Changes to a minibinder against a DUF3489 domain-containing protein

The target is a DUF3489 domain-containing protein from Flavobacteriaceae.

Target sequence: MRPEKKKVELSEDEKLILSLLAAHNNSMEINILKSKTELSGKKWDTAMKGLAKQNLTCVIIDGDRKVVEVKN

Starting binder sequence: GPPQVMTAYINSRRTKDRRVRLFRRHGIASYRVERVMRRDISGAMGAFWAIELPNAPGQVSDDVHDRRMAIVMGYDSD

A model of the two together, with the target as the first chain:
């Protein structure tokens, strides 16, 4: 049995958000993204904070639009 | 390790000013605002304001703090 090589573990909610972003060219309008996750507000807030703290996502605010982007 | 920051990028000065006022309403003073160049959502280079909020030491895993961070960093949604 080989040990896991991966060093960073993401929560299931964080993985969901990243997978949705990846399916949409690493960028999605924030209201659409949250709607697609079906996460509660608490789970959303926690997951998005975790992704931001790990420097995996950022928010772009342009006038009335908010877009979540994957950082690489 | 080195402190991590959460970042938001804002195209418009008006929106940046509104966001800074929102930080004040929530009692947050430990942020930086910098002018940076980055690609916009269309892929073109443009000037943005980067708002950087350091991850302060201590626990940050309750619902009130998480909601407050969502509001000030802009990942709250309607």
């Amino acid at each position: 049995m080989r040990p896991e090589k991966k060093k960073v573990e993401l929560s299931e909610d964080e993985k969901l958000i990243l997978s949705l972003l990846a399916a949409h060219n690493n960028s999605m309008e924030i209201n659409i993204l949250k709607s697609k996750t079906e996460l509660s507000g608490k789970k959303w807030d926690t997951a998005m904070k975790g992704l931001a703290k790990q420097n995996l996502t950022c928010v772009i605010i342009d006038g009335d639009r908010k877009v979540v982007e994957v950082k690489n | 390790g080195p402190p991590q920051v959460m970042t938001a990028y804002i195209n418009s000065r008006r929106t940046k000013d509104r966001r800074v006022r929102l930080f004040r309403r929530h009692g947050i003073a430990s942020y930086r605002v910098e002018r940076v160049m980055r690609r916009d959502i269309s892929g073109a280079m443009g000037a943005f304001w980067a708002i950087e909020l350091p991850n302060a030491p201590g626990q940050v895993s309750d619902d009130v703090h998480d909601r407050r961070m969502a509001i000030v960093m802009g990942y709250d949604s309607d």

All structures and binding effects described here are computed predictions, not measurements.

Round 1. N55D leaves predicted binding about where it is in the starting design, our initial template. Binder Asn55 sits in a loop and rests against Lys53 on a target helix. An aspartate could in principle pair with that lysine, but Asp55 only grazes it and forms no salt bridge. The template keeps its asparagine.

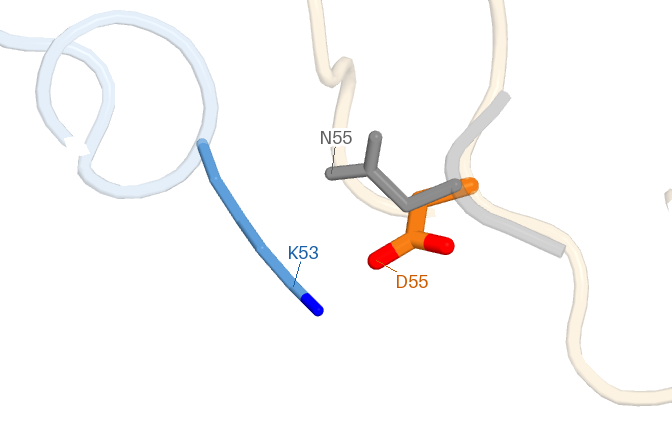
N55D beside target Lys53, with the old side chain in gray, the new one in orange and the target residue in blue. Here and below, any dashes link polar atoms that lie close in one sampled model; only those that persist from model to model count as bonds in the text.

Round 2. Q4V is computed to be neutral and is not kept. The binder's loop residue Gln4 only brushes target Lys53, so there is little to lose, and the valine finds no lasting partner. Nearby, binder Val5 settles against that lysine, while binder Asp66 loses its packing with target Lys49.

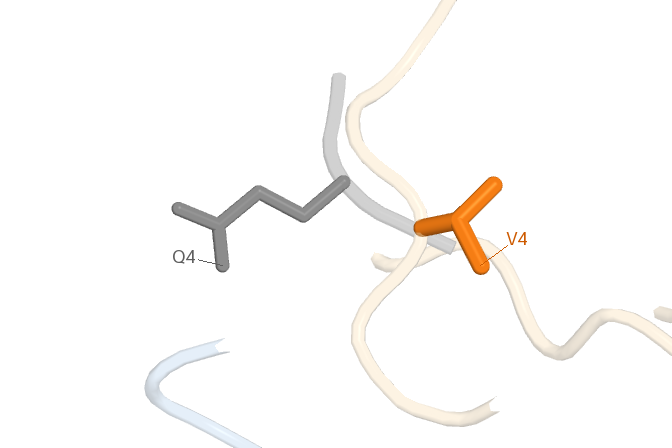
Q4V, with the old binder laid onto the new pose and no target residue near enough to draw.

Round 3. Y75Q performs about as well as the template in silico. The binder's loop tyrosine lies against target Met48, whereas the smaller, more polar glutamine just reaches target Asp45. Elsewhere, binder Gln4 meets target Gln54 and binder Val5 gains a backbone hydrogen bond to target Lys71, which may offset the lost aromatic contact. The template stands.

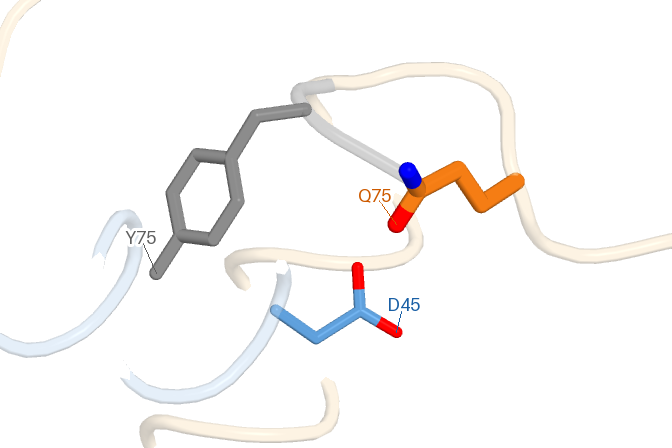
Y75Q near target Asp45, with the old binder laid onto the new pose.

Round 4. N11V+D76Y+S77H makes no appreciable difference to predicted binding and is set aside. Binder position 11, just past the first strand, keeps its backbone hydrogen bond with target Ile61 and its contact with target Asp62, so neither seems to need the asparagine's amide. Binder positions 76 and 77 stay unengaged. The pose shifts, and binder Asp66 and Met69 lose their packing against target Lys49.

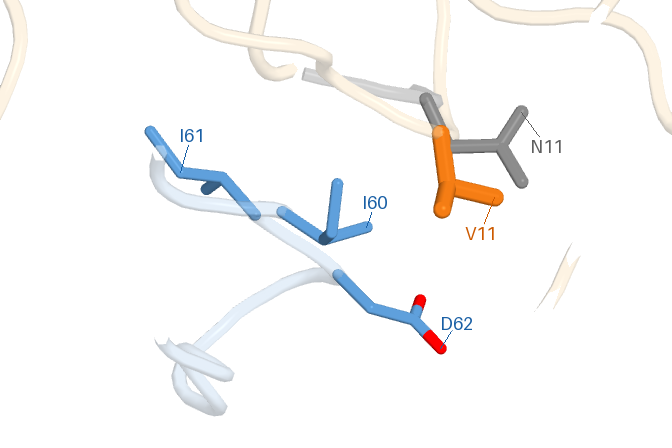
N11V with target Ile60, Ile61 and Asp62.

Round 5. R38E+Y75M+D78K is predicted to destabilize the complex severely. In the template, Arg38 on the binder's second strand lies across target Ile60 and forms a salt bridge with target Glu69, binder Tyr75 contacts target Met48, and binder Asp78 has no regular partner. The variant cannot be placed reliably on the target. Repulsion between the new glutamate and target Glu69 is a plausible cause, though the three changes cannot be separated.

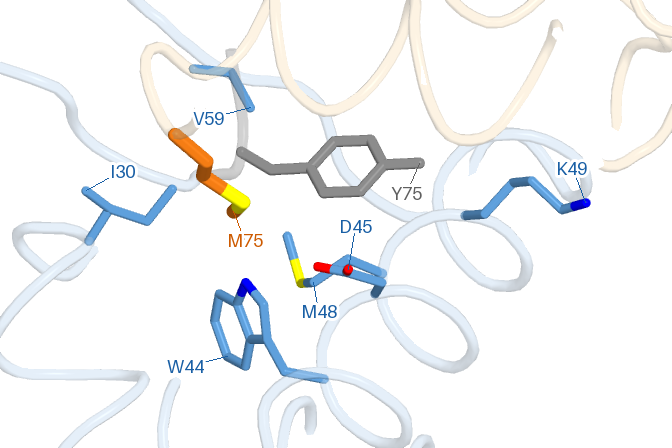
Y75M, with the variant laid onto the template's pose among target Ile30, Trp44, Asp45, Met48, Lys49 and Val59.

Round 6. Q4V+M6F+D40R is a far better predicted binder and becomes the template. On the binder's first strand, Met6 contacts only target Ala52, but the broad phenylalanine ring also reaches target Thr57, Cys58 and Val59. On the second strand, the unengaged Asp40 becomes an arginine that forms a salt bridge with target Asp62. Binder Val4 and Val5 both make backbone hydrogen bonds to target Asn55. Since Q4V alone is neutral, the fuller packing and the new charge pair are the likelier contributors, but neither is tested alone.

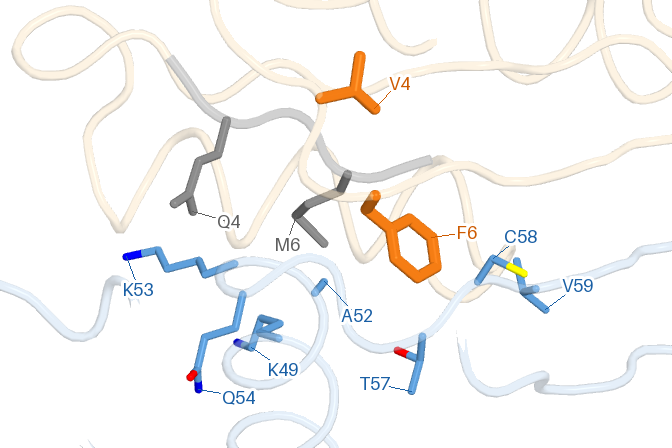
M6F and Q4V with target Lys49, Ala52, Lys53, Gln54, Thr57, Cys58 and Val59.

Round 7. H65M underperforms the new template in silico. Position 65, on the binder's second helix, leans against target Lys53 as either histidine or methionine. The differences lie elsewhere: binder Val5 loses its backbone hydrogen bond with target Asn55, and binder Ile41 comes off target Ile60. The cost may therefore come from a change in how the binder sits.

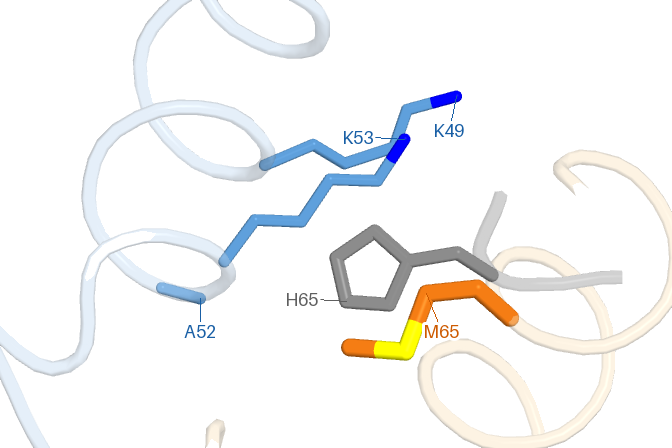
H65M with target Lys49, Ala52 and Lys53.

Round 8. T7S+N55D+H65M is computed to be strongly unfavorable. On the binder's first strand, Ser7 keeps the backbone pairing with target Val59 and adds a hydrogen bond to target Lys71. Binder position 55 is unengaged either way, and Met65 drops the histidine's contact with target Lys53. Binder Val4 and Val5 release target Asn55, with Val5 bonding to target Lys53 instead, and binder Phe6 leaves target Thr57. This rearrangement may explain the decline, but no single change can be blamed.

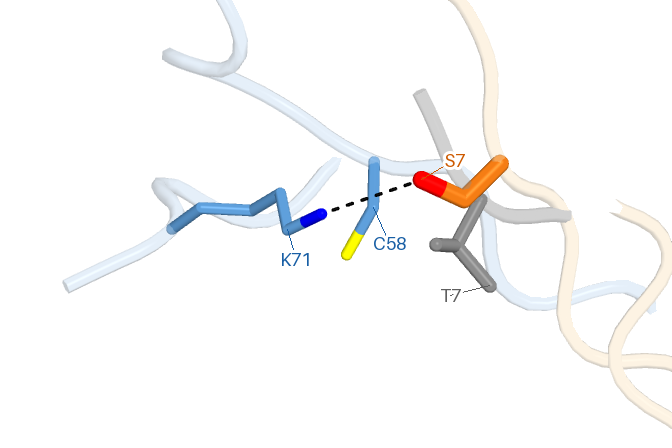
T7S with target Cys58 and Lys71.

Round 9. T7S alone is about level with the template in silico and is not adopted. Serine lacks threonine's methyl group but makes the same backbone hydrogen bond with target Val59. The binder again loses its bonds to target Asn55, and its Phe6 leaves target Ala52. Possibly in compensation, binder Ile41 reaches target Ser27 and Glu69, and binder Met73 meets target Lys66.

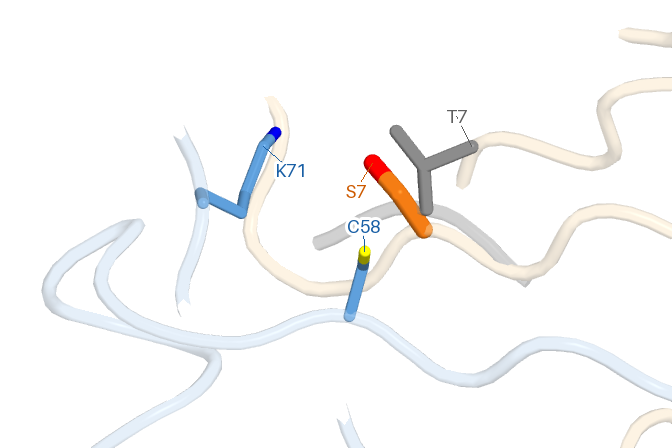
T7S beside target Cys58 and Lys71.

Round 10. A50R is predicted to stabilize the complex and is carried forward. Position 50, on the binder's third strand, has no persistent target contact as alanine or arginine, so direct contacts do not explain the gain. The first strand does adjust: binder Val5 moves its backbone bond from target Asn55 to Lys53, binder Thr7 comes to rest on target Cys58, and binder Phe6 withdraws from target Thr57 and Cys58. An indirect structural or electrostatic effect is possible.

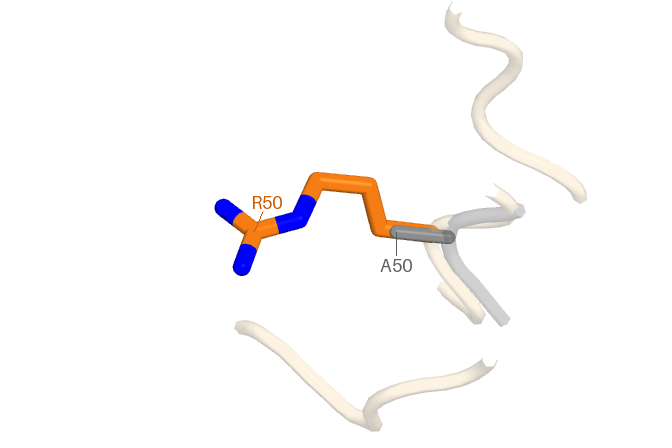
A50R, with no target residue close enough to draw.

Round 11. T7S, made on the template that now carries A50R, gives a far poorer predicted binder. The backbone bond to target Val59 survives, but serine loses the threonine's packing against target Cys58. Binder Val5 also loses its backbone bond with target Lys53, and binder Met69 leaves target Lys49. The contrast with round 9 suggests that threonine's branched side chain matters once it lies against the target's Cys58, a contact the earlier template lacks.

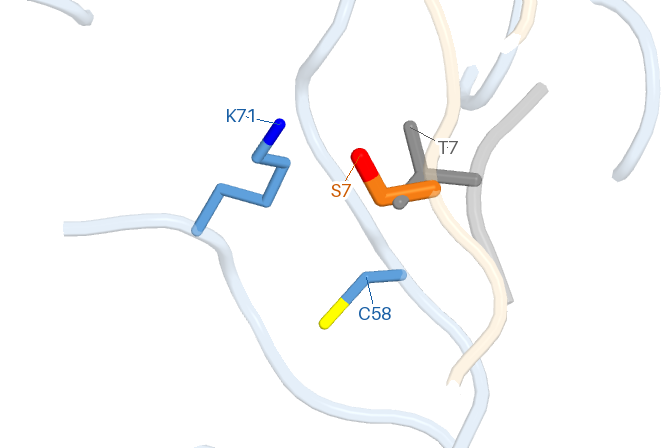
T7S and the neighboring target residues Cys58 and Lys71.

Round 12. I41M is computed to be roughly neutral. The binder's loop isoleucine contacts target Val67, while the longer methionine turns to target Ser27. Binder Arg38 and Phe48 come off target Ile60, and the salt bridge from binder Arg40 to target Asp62 disappears. The contacts do not explain why these losses cost so little. The template keeps its isoleucine.

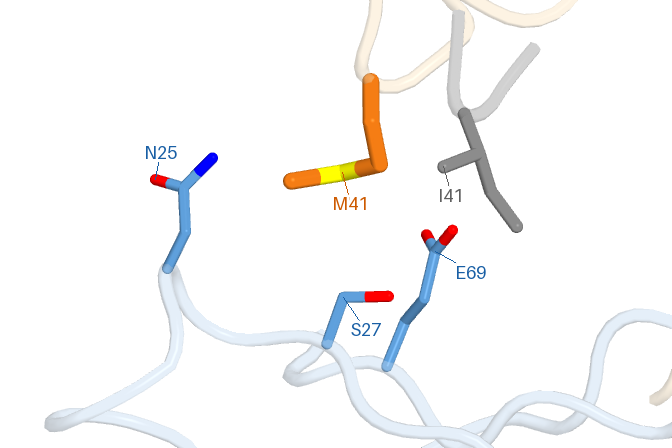
I41M with target Asn25, Ser27 and Glu69, the old binder laid onto the new pose.

Round 13. T7S+Y75D+S77D underperforms by a wide margin in silico, and no dependable arrangement of the complex emerges. In the template, binder Thr7 engages target Cys58 and Val59, binder Tyr75 only skims target Ile30, and binder Ser77 is free of the target. T7S alone is already very costly here, so it is unclear whether the two added negative charges do further harm.

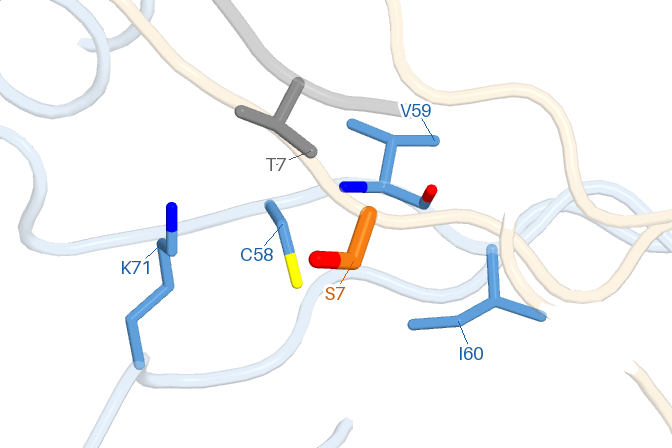
T7S, with the variant laid onto the template's pose beside target Cys58, Val59, Ile60 and Lys71.

Round 14. T7S+T15I+G27R is predicted to destabilize the complex greatly. Its placement is too uncertain for new contacts to be read. Neither Thr15, in the binder's first helix, nor Gly27, in a binder loop, holds the target in the template. Removing the threonine that lies against target Cys58 could account for the result, though the other changes might also affect the binder's fold.

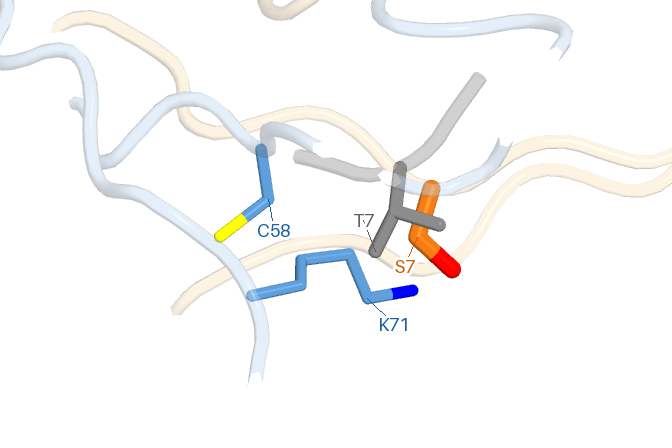
T7S near target Cys58 and Lys71, with the variant laid onto the template's pose.

Round 15. T7S+T15I+R32T is a much poorer predicted binder. Binder Ile15 makes glancing contact with target Ile61 and Gly63, and position 32 on the binder's second strand stays out of the interface. The losses of round 11 recur: packing against target Cys58 by position 7, the backbone bond to target Lys53, and binder Met69's contact with target Lys49. New contacts from binder Phe6 to target Cys58 and binder Met69 to target Ala52 apparently do not make up for them.

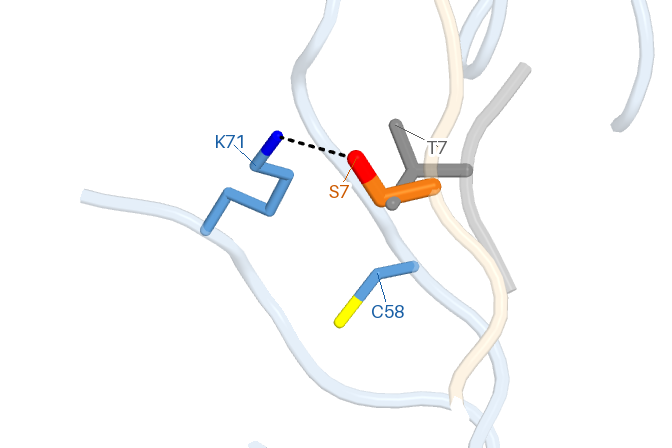
T7S alongside target Cys58 and Lys71.

Round 16. H65M leaves predicted binding essentially unchanged on this template. Binder His65 now has no lasting target contact, and methionine adds one with target Lys53 without the losses elsewhere seen in round 7. That may be why it is tolerated this time, but the extra contact brings no evident benefit, and the histidine stays.

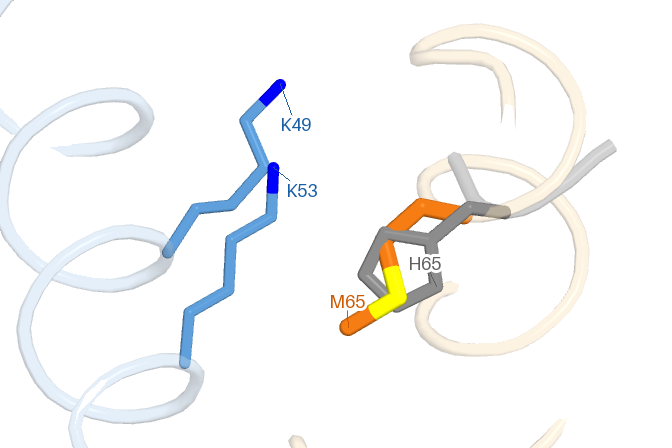
H65M with target Lys49 and Lys53.

Round 17. A8M+N11Q+I41L is computed to be unfavorable. Binder Leu41 keeps the contact with target Val67, adds target Ile60, Asp62 and Arg65, and makes backbone hydrogen bonds to the latter two. Binder Met8, like the alanine, only brushes the target strand, and binder Gln11 retains the asparagine's contacts. However, the pose shifts, separating binder Thr7 from target Cys58 and binder Met73 from target Val59. The richer loop contacts seem to come at the expense of this central packing.

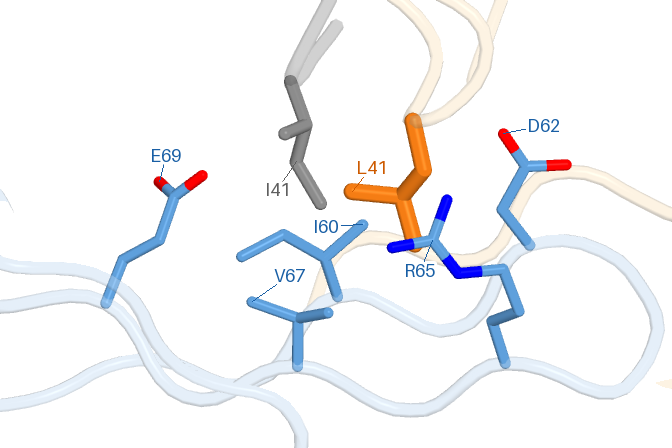
I41L with target Ile60, Asp62, Arg65, Val67 and Glu69.

Round 18. R39P neither outperforms nor underperforms the template in silico, and is not kept. Position 39 lies between the binder's two salt-bridging arginines on its second strand, but engages the target with neither side chain. Proline often disrupts a strand because it lacks a backbone amide hydrogen, yet here the modelled interface is undisturbed.

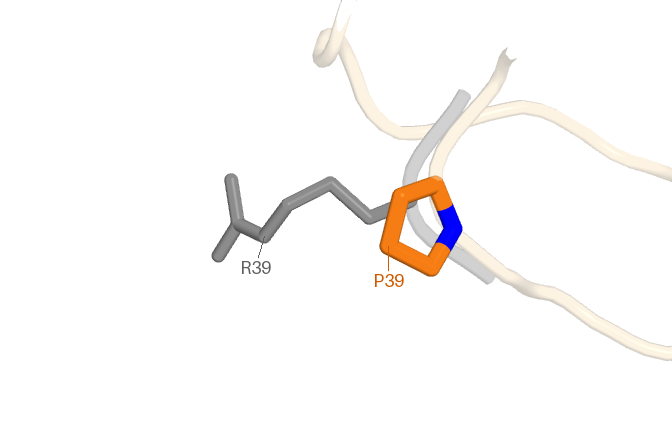
R39P, with no target residue within drawing range.

Round 19. R38L+H65W+M73Q is predicted to destabilize the complex sharply. Binder Leu38 cannot form the salt bridge with target Glu69 and scarcely reaches target Ile60. Binder Gln73 keeps the backbone bond to target Lys66 but loses the methionine's nonpolar contact with target Val59, while binder Trp65 gains target Lys49 and Lys53. Binder Arg40 switches its salt bridge from target Asp62 to Glu69, and the first strand loses its backbone bond to target Lys53 and its Thr7 packing. As in round 5, a large decline accompanies replacing binder Arg38, but neither round isolates that change.

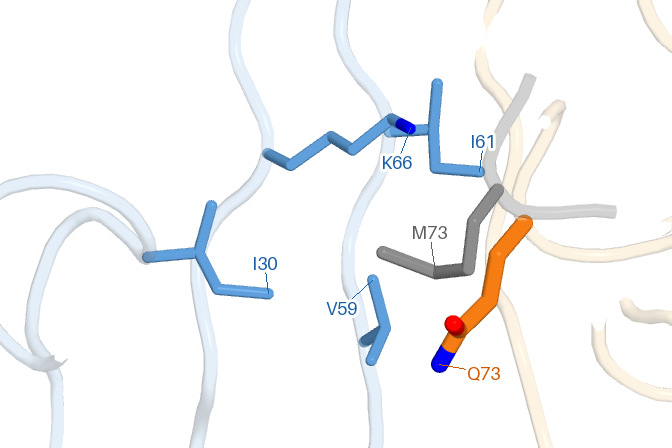
M73Q with target Ile30, Val59, Ile61 and Lys66.

The best design overall is the template from round 10, which carries Q4V+M6F+D40R+A50R. It is a far better predicted binder than the starting design, and its interface is modelled with confidence.

Final binder sequence: GPPVVFTAYINSRRTKDRRVRLFRRHGIASYRVERVMRRRISGAMGAFWRIELPNAPGQVSDDVHDRRMAIVMGYDSD

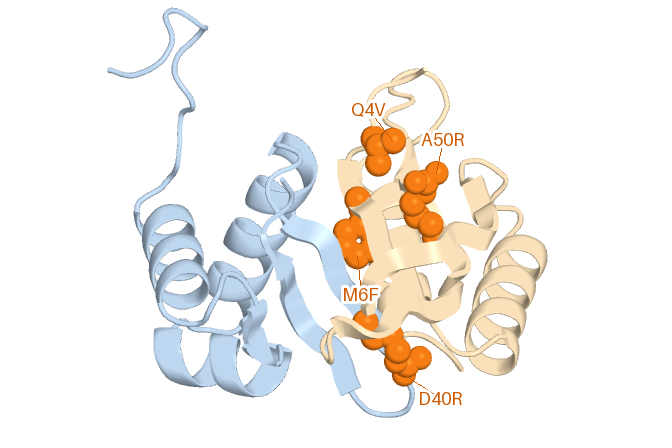
The whole final complex, with the target in pale blue, the binder in pale orange and the side chains that differ from the start as orange spheres.

The predictions favor a binder that lays a strand along target Cys58 to Asp62, with the backbone of binder Thr7, Tyr9 and Asn11 bonded to target Val59 and Ile61. Side chains with nonpolar surface cover this pairing: binder Phe6 against target Ala52 and Val59, binder Thr7 against target Cys58, binder Tyr9 against target Cys58 and Ile60, and binder Ile10 against target Ile61. An aromatic ring at binder position 6 is part of the largest gain, and threonine is strongly preferred to serine at position 7 in the final design.

Around that strand, the favored design pairs opposite charges, with binder Arg38 and Arg40 facing target Glu69 and Asp62, and binder Asp66 facing target Lys49. The binder's hydrophobic Ile41, Phe48, Met69 and Met73 cover target Val67, Ile60, Lys49 and Val59, respectively. Arginine at binder position 50 helps predicted binding without a direct contact.

The predictions argue against shortening binder Thr7 and, less certainly because other changes came along, against an acidic or nonpolar residue at binder position 38. The single changes tried at binder positions 39, 41, 55, 65 and 75 bring no gain. Added contacts at the rim are not expected to help if they disturb the packing along the paired strands.